# Mutating an antibody Fv against bromodomain-containing protein 2

The target was a bromodomain of human bromodomain-containing protein 2: RVTNQLQYLHKVVMKALWKHQFAWPFRQPVDAVKLGLPDYHKIIKQPMDMGTIKRRLENNYYWAASECMQDFNTMFTNCYIYNKPTDDIVLMAQTLEKIFLQKVASM

The starting Fv, numbered sequentially along each chain: VH: QVQLVQSGAEVKKPGASVKVSCKAFGYTLTGFLMHWVRQAPGQGLEWVGWIVLYEGITNYAQKFQGRVTMTRDTSISTAYMELSRLRSDDTAVYYCARRRDIYTGLAIWGQGTMVTVSS VL: DIQMTQSPSSVSASVGDRVTIACRASESIRYRLNWYQQRPGKAPQLLIYAASKLQSGVPSRFSGSGSGTDFTLTINSLQPEDFATYYCQQSWDYPYTFGGGTKLEIK

Folding the sequences together gives this model.
């Protein structure tokens, strides 16, 4: 379904996040085999990434903006669950999440 | 691919400072960490710290806290490590290094910069 | 700080031999263990990451195993270019720490 809020999440929020210098680890699903993370899918039961969210927005998968915002939250939360707070990927996720929250607040 | 080229060897007296540069080729020096690792002659490897190239946030090993400063100039794709109040046991080869991906090891290393501290 | 203990500190071997190098962490580092090769006068080179994943371009005679606290690097059918010093390194917690090294010498 297409709504004004879903269009904003696609054209403003996702566009800003996608181009960010810290976005590259989040643009595709975590490839646990390639990255050497044999415990990733044991710890993370609901994987999520911006590539998947972007495709869902492009294909009108979402019924409400809250569903899309939940997918973003799942993506950030997965990063915080899997990694130590001091890992650099957490800093990258926190930076992206700040931008996400700032943009959503203007929605 | 990414190459890291470091500044030349330095000879310093105790109490002086040294600033080592590390220039990246093949990618822009943004959006990722640069690590610094040193190796005293005939000894093992010791992590000095890292800098987030985009934001300039740093993390130093406690041993170097207060004496090391890491900076960058993204306009010329260069990272810097400065070590002050040098002493003879700071004599080492200093490497810059980075990962190819978030979870991998340090795959890309500079050639090393020898810093000799002698009176 | 996480201490990394390597053994042996040196080993003499012949071309064609199988060599095993051990690395122990003072606390669990899960799979966050890397192996490096360093030839005299050269920078270290990454061989193995995530305990067992072979870095691109590294010959298949190198293999790594282990998790938690105990790790092993194995070199099958030793070649002349393999005579070097080998270091393990944990990337679980800061400061990153290295083992003391294992010098592999020609017999």
């Amino acid at each position: 379904r297409v709504t004004n809020q879903l269009q904003y999440l696609h054209k403003v929020v996702m566009k800003a996040l996608w181009k960010h210098q810290f976005a590259w680890p989040f643009r595709q699903p975590v490839d646990a085999v390639k990255l050497g993370l044999p415990d990733y899918h044991k710890i993370i039961k609901q994987p999520m990434d911006m590539g998947t969210i972007k495709r869902r927005l492009e294909n009108n998968y979402y019924w409400a903006a809250s569903e899309c915002m939940q997918d973003f939250n799942t993506m950030f939360t997965n990063c915080y669950i899997y990694n130590k707070p001091t890992d650099d990927i957490v800093l990258m996720a926190q930076t992206l999440e700040k931008i996400f929250l700032q943009k959503v607040a203007s929605m | 691919q990414v190459q890291l080229v470091q500044s030349g060897a330095e000879v310093k007296k105790p109490g002086a400072s040294v600033k080592v540069s590390c220039k990246a080729f093949g990618y822009t020096l943004t959006g990722f960490l640069m690590h610094w690792v040193r190796q005293a002659p005939g000894q093992g490897l010791e992590w000095v710290g890292w800098i987030v190239l985009y934001e300039g946030i740093t993390n130093y090993a406690q041993k170097f806290q207060g004496r090391v400063t890491m900076t960058r100039d993204t306009s010329i794709s260069t990272a810097y490590m400065e070590l002050s109040r040098l002493r003879s046991d700071d004599t080492a080869v200093y490497y810059c290094a980075r990962r190819r991906d978030i979870y991998t090891g340090l795959a890309i290393w500079g050639q090393g910069t020898m810093v000799t501290v002698s009176s | 700080d996480i201490q990394m203990t390597q053994s042996p500190s040196s080993v003499s071997a012949s071309v064609g031999d199988r060599v095993t190098i051990a690395c122990r962490a003072s606390e669990s580092i899960r799979y966050r263990l890397n192996w490096y090769q360093q030839r005299p006068g050269k920078a270290p080179q990454l061989l193995i990451y995530a305990a067992s994943k072979l870095q691109s371009g590294v010959p298949s005679r190198f293999s790594g195993s282990g998790s938690g606290t105990d790790f092993t690097l194995t070199i099958n059918s030793l070649q002349p270019e393999d005579f070097a010093t080998y270091y393990c390194q944990q990337s679980w917690d800061y400061p990153y720490t290295f083992g003391g090294g294992t010098k592999l010498e020609i017999k």

All structures and binding effects described here were predicted by computation, not measured.

## Round 1: heavy-chain I102→L, light-chain K53→R

Heavy-chain I102 in CDR-H3 lay against target W24, P25, I89 and M92. Light-chain K53 in CDR-L2 hydrogen-bonded to the backbone of target V33 and touched G36. The predicted effect was probably negative, so the starting design remained the reference. Arginine kept lysine's contacts, while leucine lost M92, a possible cost that this pairing could not isolate.

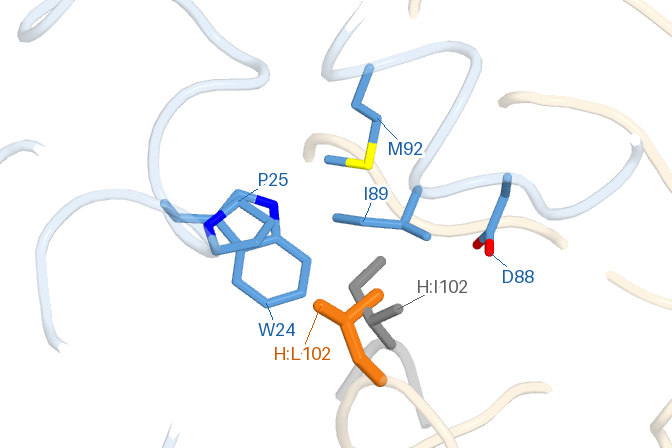
Heavy-chain I102→L near target W24, P25, I89 and M92, with the old side chain gray, the new orange and target residues blue. The close-ups each come from a single predicted structure, whose polar contacts are dashed; the discussion ignores those that don't recur across predictions.

## Round 2: heavy-chain T30→P and F32→L

In CDR-H1, T30 hydrogen-bonded to target Q21 and F32 rested on W24. The double mutant was predicted to bind more tightly and became the reference. Proline touched target Q21 and F22 and made a backbone hydrogen bond to W24, which now met both heavy-chain L29 and L32. Some contacts elsewhere disappeared, including heavy-chain I102 with target M92. Proline restricts the backbone and may have steadied the loop against W24.

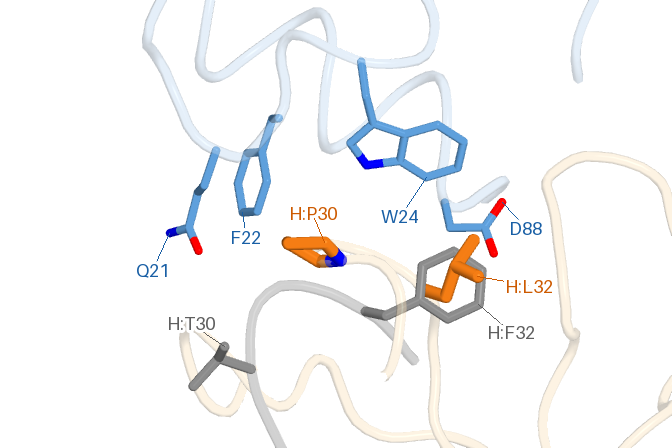
Heavy-chain T30→P and F32→L near target Q21, F22 and W24, with the old binder superimposed on the new pose.

## Round 3: light-chain W92→Y and D93→S

Both original CDR-L3 residues touched target K84. Predicted binding was essentially unchanged, and the reference stood. Tyrosine held the contact while serine nearly lost it, suggesting that one aromatic ring there was enough.

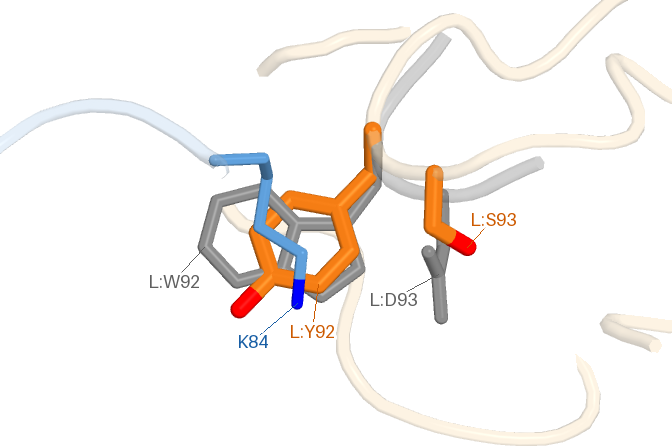
Light-chain W92→Y and D93→S beside target K84.

## Round 4: heavy-chain L32→T, L33→R and W50→Q

In CDR-H1, L32 contacted target W24 and L33 met D88; W50 in CDR-H2 only grazed target T86 and L91. This variant was predicted to bind more weakly and was dropped. Arginine gained a salt bridge to D88 and a hydrogen bond to the T86 backbone, but threonine left W24 for D88 and glutamine made no lasting contact. Heavy-chain P30 also lost its bond to W24, and heavy-chain Y103 its packing against target Y82 and N83. Those losses plausibly outweighed the polar gains.

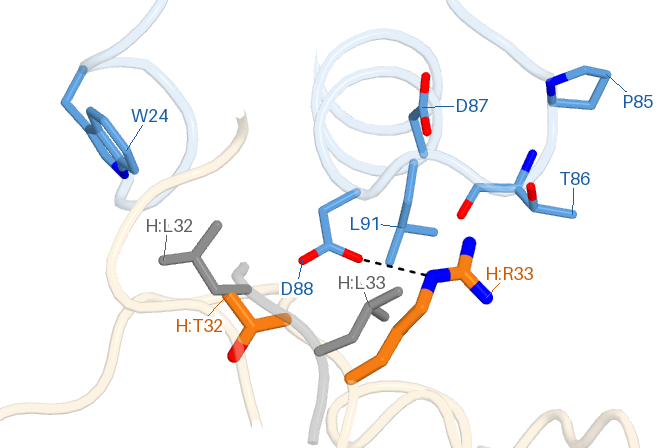
Heavy-chain L32→T and L33→R near target W24, T86 and D88.

## Round 5: light-chain K53→R and W92→Y

K53 contacted target V33 and G36, and W92 leaned on K84. The predicted effect was neutral, so neither mutation was kept. Tyrosine preserved its contact and arginine added a hydrogen bond to the target K34 backbone, perhaps offset by the lost salt bridge between heavy-chain R99 and target D88.

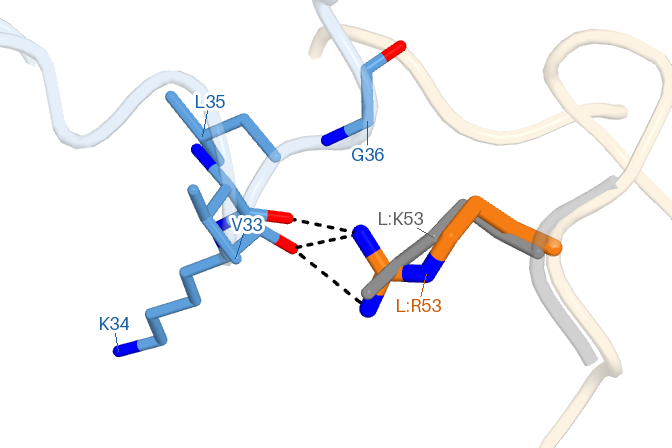
Light-chain K53→R beside target V33, K34 and G36.

## Round 6: heavy-chain P30→S and L33→P

P30 engaged target Q21, F22 and W24, while L33 touched D88. Weaker binding was predicted, and the reference held. Both replacements retained those contacts, and serine even added a hydrogen bond to Q21. Local contacts therefore did not explain the loss; moving the proline may have altered the loop's conformational preferences.

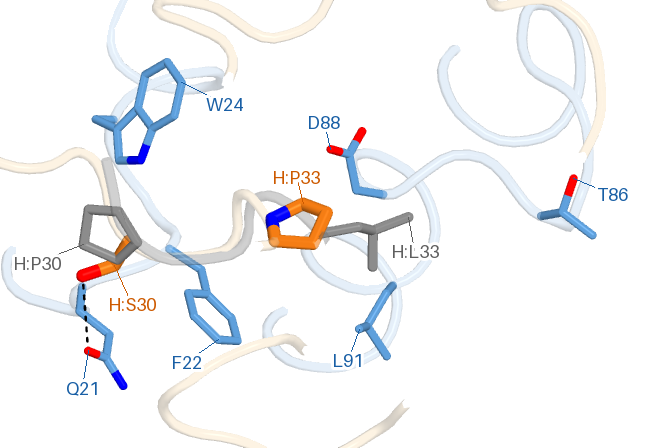
Heavy-chain P30→S and L33→P near target Q21, F22, W24 and D88.

## Round 7: heavy-chain P30→S, light-chain K53→R

The proline sat against target Q21 and F22 and bonded to W24; the lysine reached V33 and G36. The predicted effect was negative, and both mutations were discarded. Serine kept only Q21 and arginine only G36. Heavy-chain L29 and L32 both left target W24, consistent with proline helping to position CDR-H1.

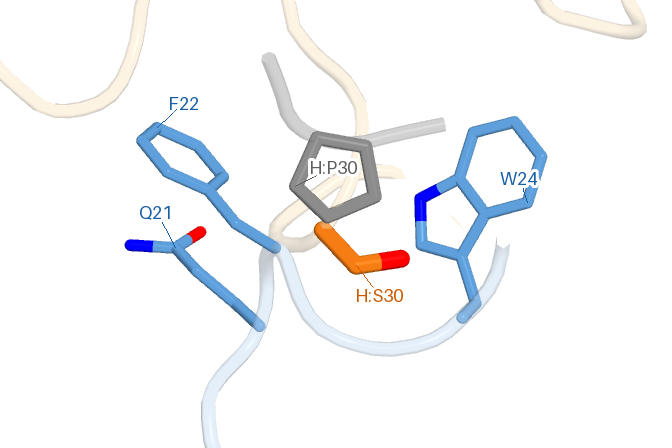
Heavy-chain P30→S beside target Q21, F22 and W24.

## Round 8: heavy-chain I102→L, light-chain K53→R

The isoleucine now touched target W24, P25 and I89, and the lysine still met V33 and G36. This time the pair was predicted to bind slightly more tightly, and it entered the reference. Leucine kept all three partners, while arginine added a hydrogen bond to the target K34 backbone. Unlike in round 1, there was no M92 contact to lose, which may explain the difference.

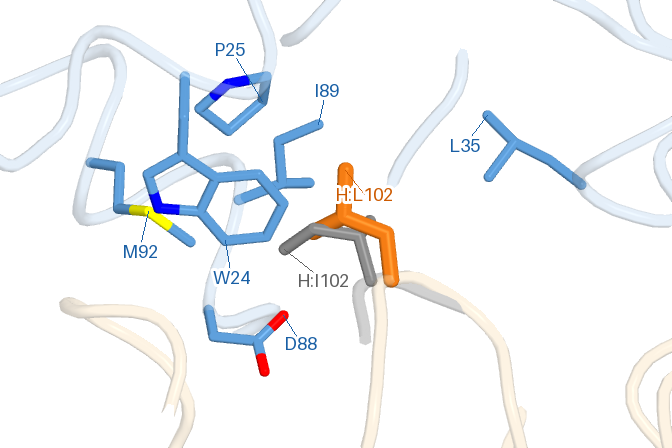
Heavy-chain I102→L near target W24, P25 and I89.

## Round 9: heavy-chain L53→D, light-chain W92→Y

Heavy-chain L53 in CDR-H2 had no stable partner, and light-chain W92 touched target K84. The prediction hardly moved, leaving the reference intact. Aspartate also stayed clear of the target and tyrosine retained K84, so the interface apparently changed little.

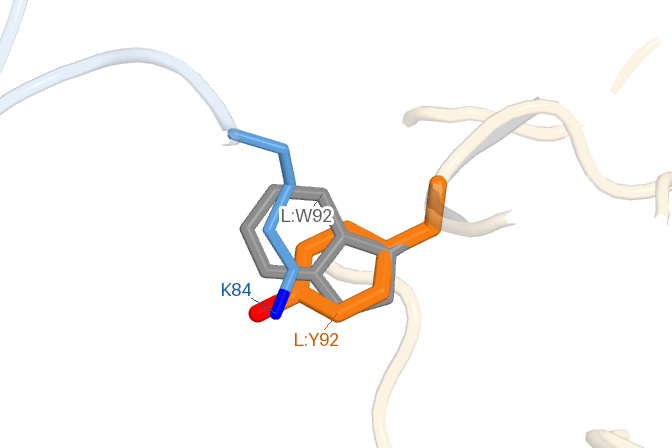
Light-chain W92→Y beside target K84.

## Round 10: light-chain W92→Y and D93→S

W92 and D93 still lay against target K84. The predicted effect was again neutral, and the pair was set aside. As in round 3, tyrosine seemed an adequate substitute, while serine only brushed K84.

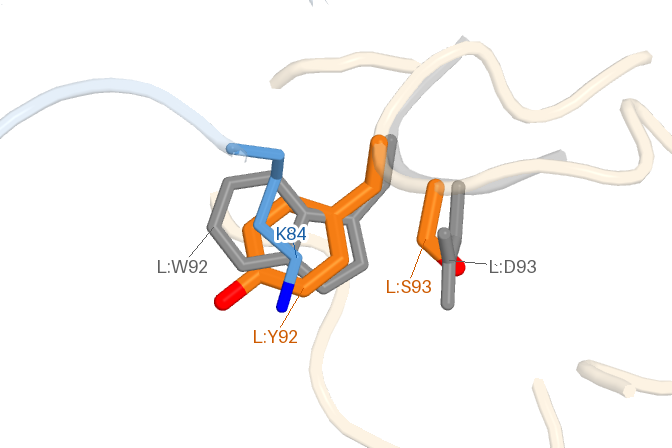
Light-chain W92→Y and D93→S near target K84.

## Round 11: light-chain D93→S

The aspartate contacting target K84 was now mutated alone. Predicted binding stayed about level, so D93 remained. Serine scarcely reached K84, suggesting that this contact mattered little. Light-chain R30 meanwhile traded its salt bridge with target D39 for contact with I43.

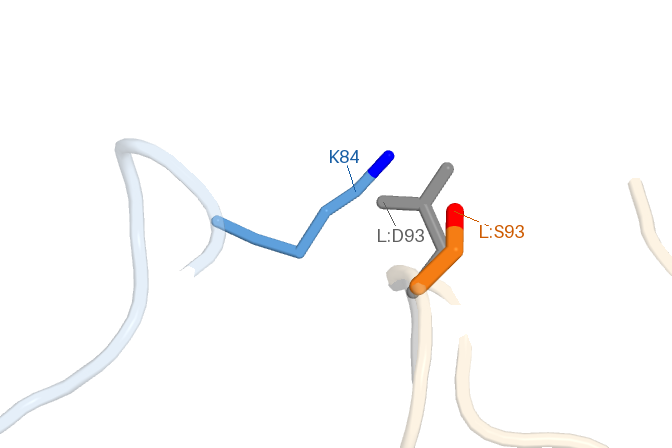
Light-chain D93→S beside target K84.

## Round 12: heavy-chain V52→L, light-chain S91→D and W92→Y

Heavy-chain V52 in CDR-H2 just reached target L91. In CDR-L3, S91 had no regular partner and W92 touched target K84. The predicted effect was slightly positive, and all three mutations were carried forward. Leucine settled against target L91, aspartate grazed D87 and tyrosine kept K84. Better hydrophobic packing by the longer leucine was a plausible cause, though it was never tested alone.

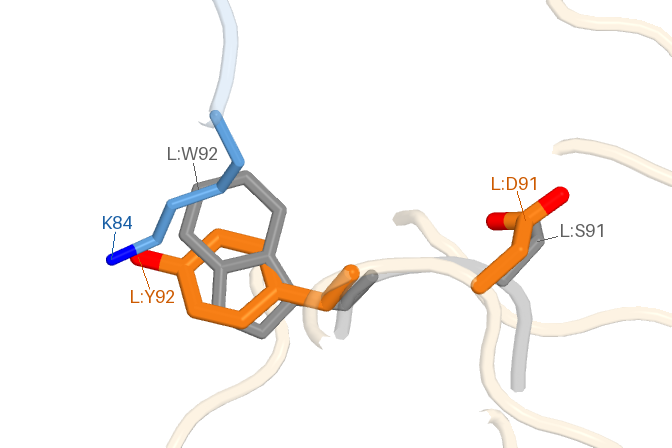
Light-chain S91→D and W92→Y with target K84.

## Round 13: heavy-chain E55→D and L106→F, light-chain D93→S

E55 in CDR-H2 skimmed target F22 and T95, L106 in CDR-H3 had no persistent contact, and light-chain D93 now only brushed target K84. No real change in binding was predicted, and the reference stayed. None of the replacements engaged the target firmly, which probably accounted for the indifference.

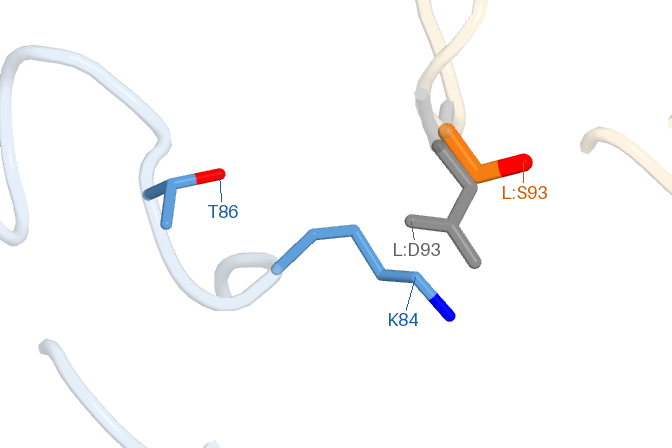
Light-chain D93→S near target K84 and T86.

## Round 14: heavy-chain P30→T

This reversion replaced the proline contacting target Q21, F22 and W24. The mutant was predicted to bind more weakly, so proline stayed. Threonine retained those contacts and added a hydrogen bond to the Q21 backbone, although other loops lost packing against target Y82, D39 and G36. This single mutation isolated proline's contribution, which likely came from backbone restraint.

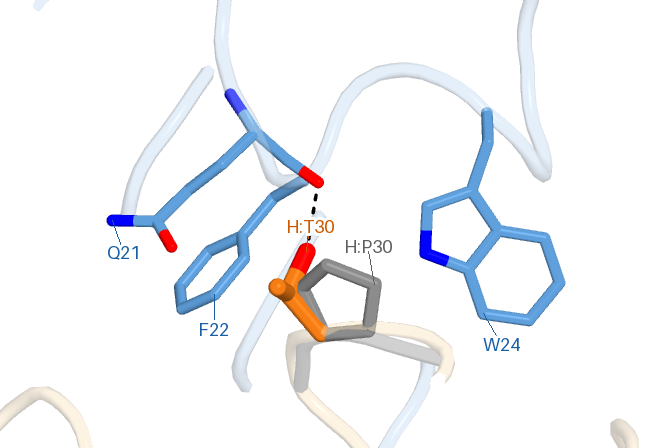
Heavy-chain P30→T beside target Q21, F22 and W24.

## Round 15: heavy-chain Y54→Q

Y54 in CDR-H2 touched only target Q21. With glutamine, the Fv was predicted to bind slightly more tightly and became the reference. The new side chain reached both Q21 and F22, perhaps because it was slimmer and more flexible than the ring.

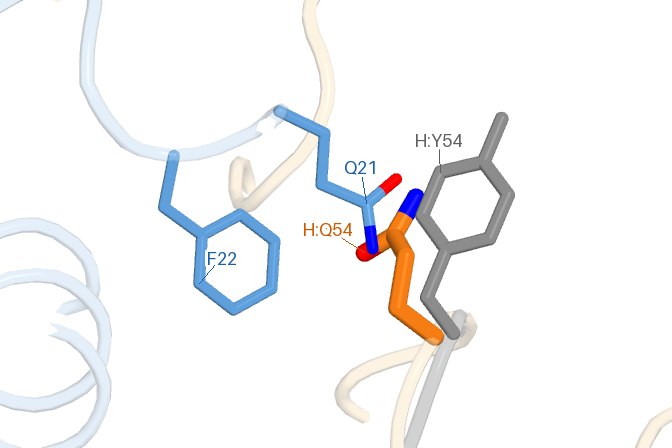
Heavy-chain Y54→Q beside target Q21 and F22.

## Round 16: heavy-chain L29→F and L52→W, light-chain D91→S

Heavy-chain L29 rested on target W24 and heavy-chain L52 on target L91; light-chain D91 had no lasting contact. The predicted effect was neutral, and nothing was adopted. Phenylalanine kept W24, tryptophan touched F22 as well as L91, and serine stayed unengaged. The added bulk brought no evident benefit, possibly because light-chain contacts with target K34 and T86 were lost.

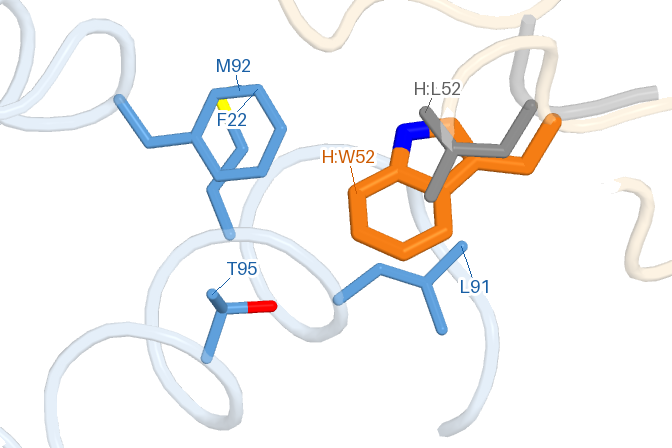
Heavy-chain L52→W near target F22, L91, M92 and T95.

## The final design and what the target favored

The best design came from round 15: VH: QVQLVQSGAEVKKPGASVKVSCKAFGYTLPGLLMHWVRQAPGQGLEWVGWILLQEGITNYAQKFQGRVTMTRDTSISTAYMELSRLRSDDTAVYYCARRRDLYTGLAIWGQGTMVTVSS VL: DIQMTQSPSSVSASVGDRVTIACRASESIRYRLNWYQQRPGKAPQLLIYAASRLQSGVPSRFSGSGSGTDFTLTINSLQPEDFATYYCQQDYDYPYTFGGGTKLEIK

It carried heavy-chain T30→P, F32→L, V52→L, Y54→Q and I102→L, with light-chain K53→R, S91→D and W92→Y. It was predicted to bind far more tightly than the start, through a confidently modelled interface.

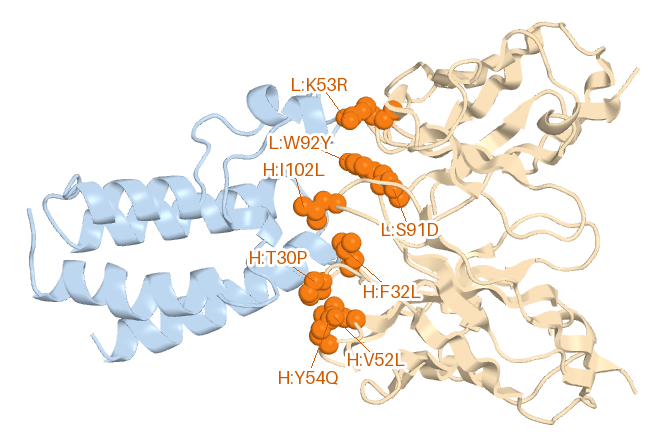
The final complex, with the target pale blue, the binder pale orange and side chains differing from the start as orange spheres.

The predictions favored hydrophobic packing around target W24, supplied by heavy-chain L29, L32 and L102, and most clearly a proline at heavy-chain 30. Glutamine at heavy-chain 54 slightly outperformed tyrosine beside target Q21 and F22. Leucine at heavy-chain 52 and arginine at light-chain 53 appeared in modest gains, but only alongside other mutations.

Several unmutated residues also carried the modelled interface, so their importance went untested. Aromatic heavy-chain Y103 lay among target L35, L37, Y82 and I89 and hydrogen-bonded to N83. Heavy-chain R99, light-chain R30 and light-chain R32 formed salt bridges with target D88, D39 and D87, respectively.

Beside target K84, the predictions tolerated tryptophan or tyrosine at light-chain 92 and aspartate or serine at 93. They disfavored designs with serine or threonine at heavy-chain 30, and the combined polar mutations at heavy-chain 32, 33 and 50, even when these added hydrogen bonds or a salt bridge.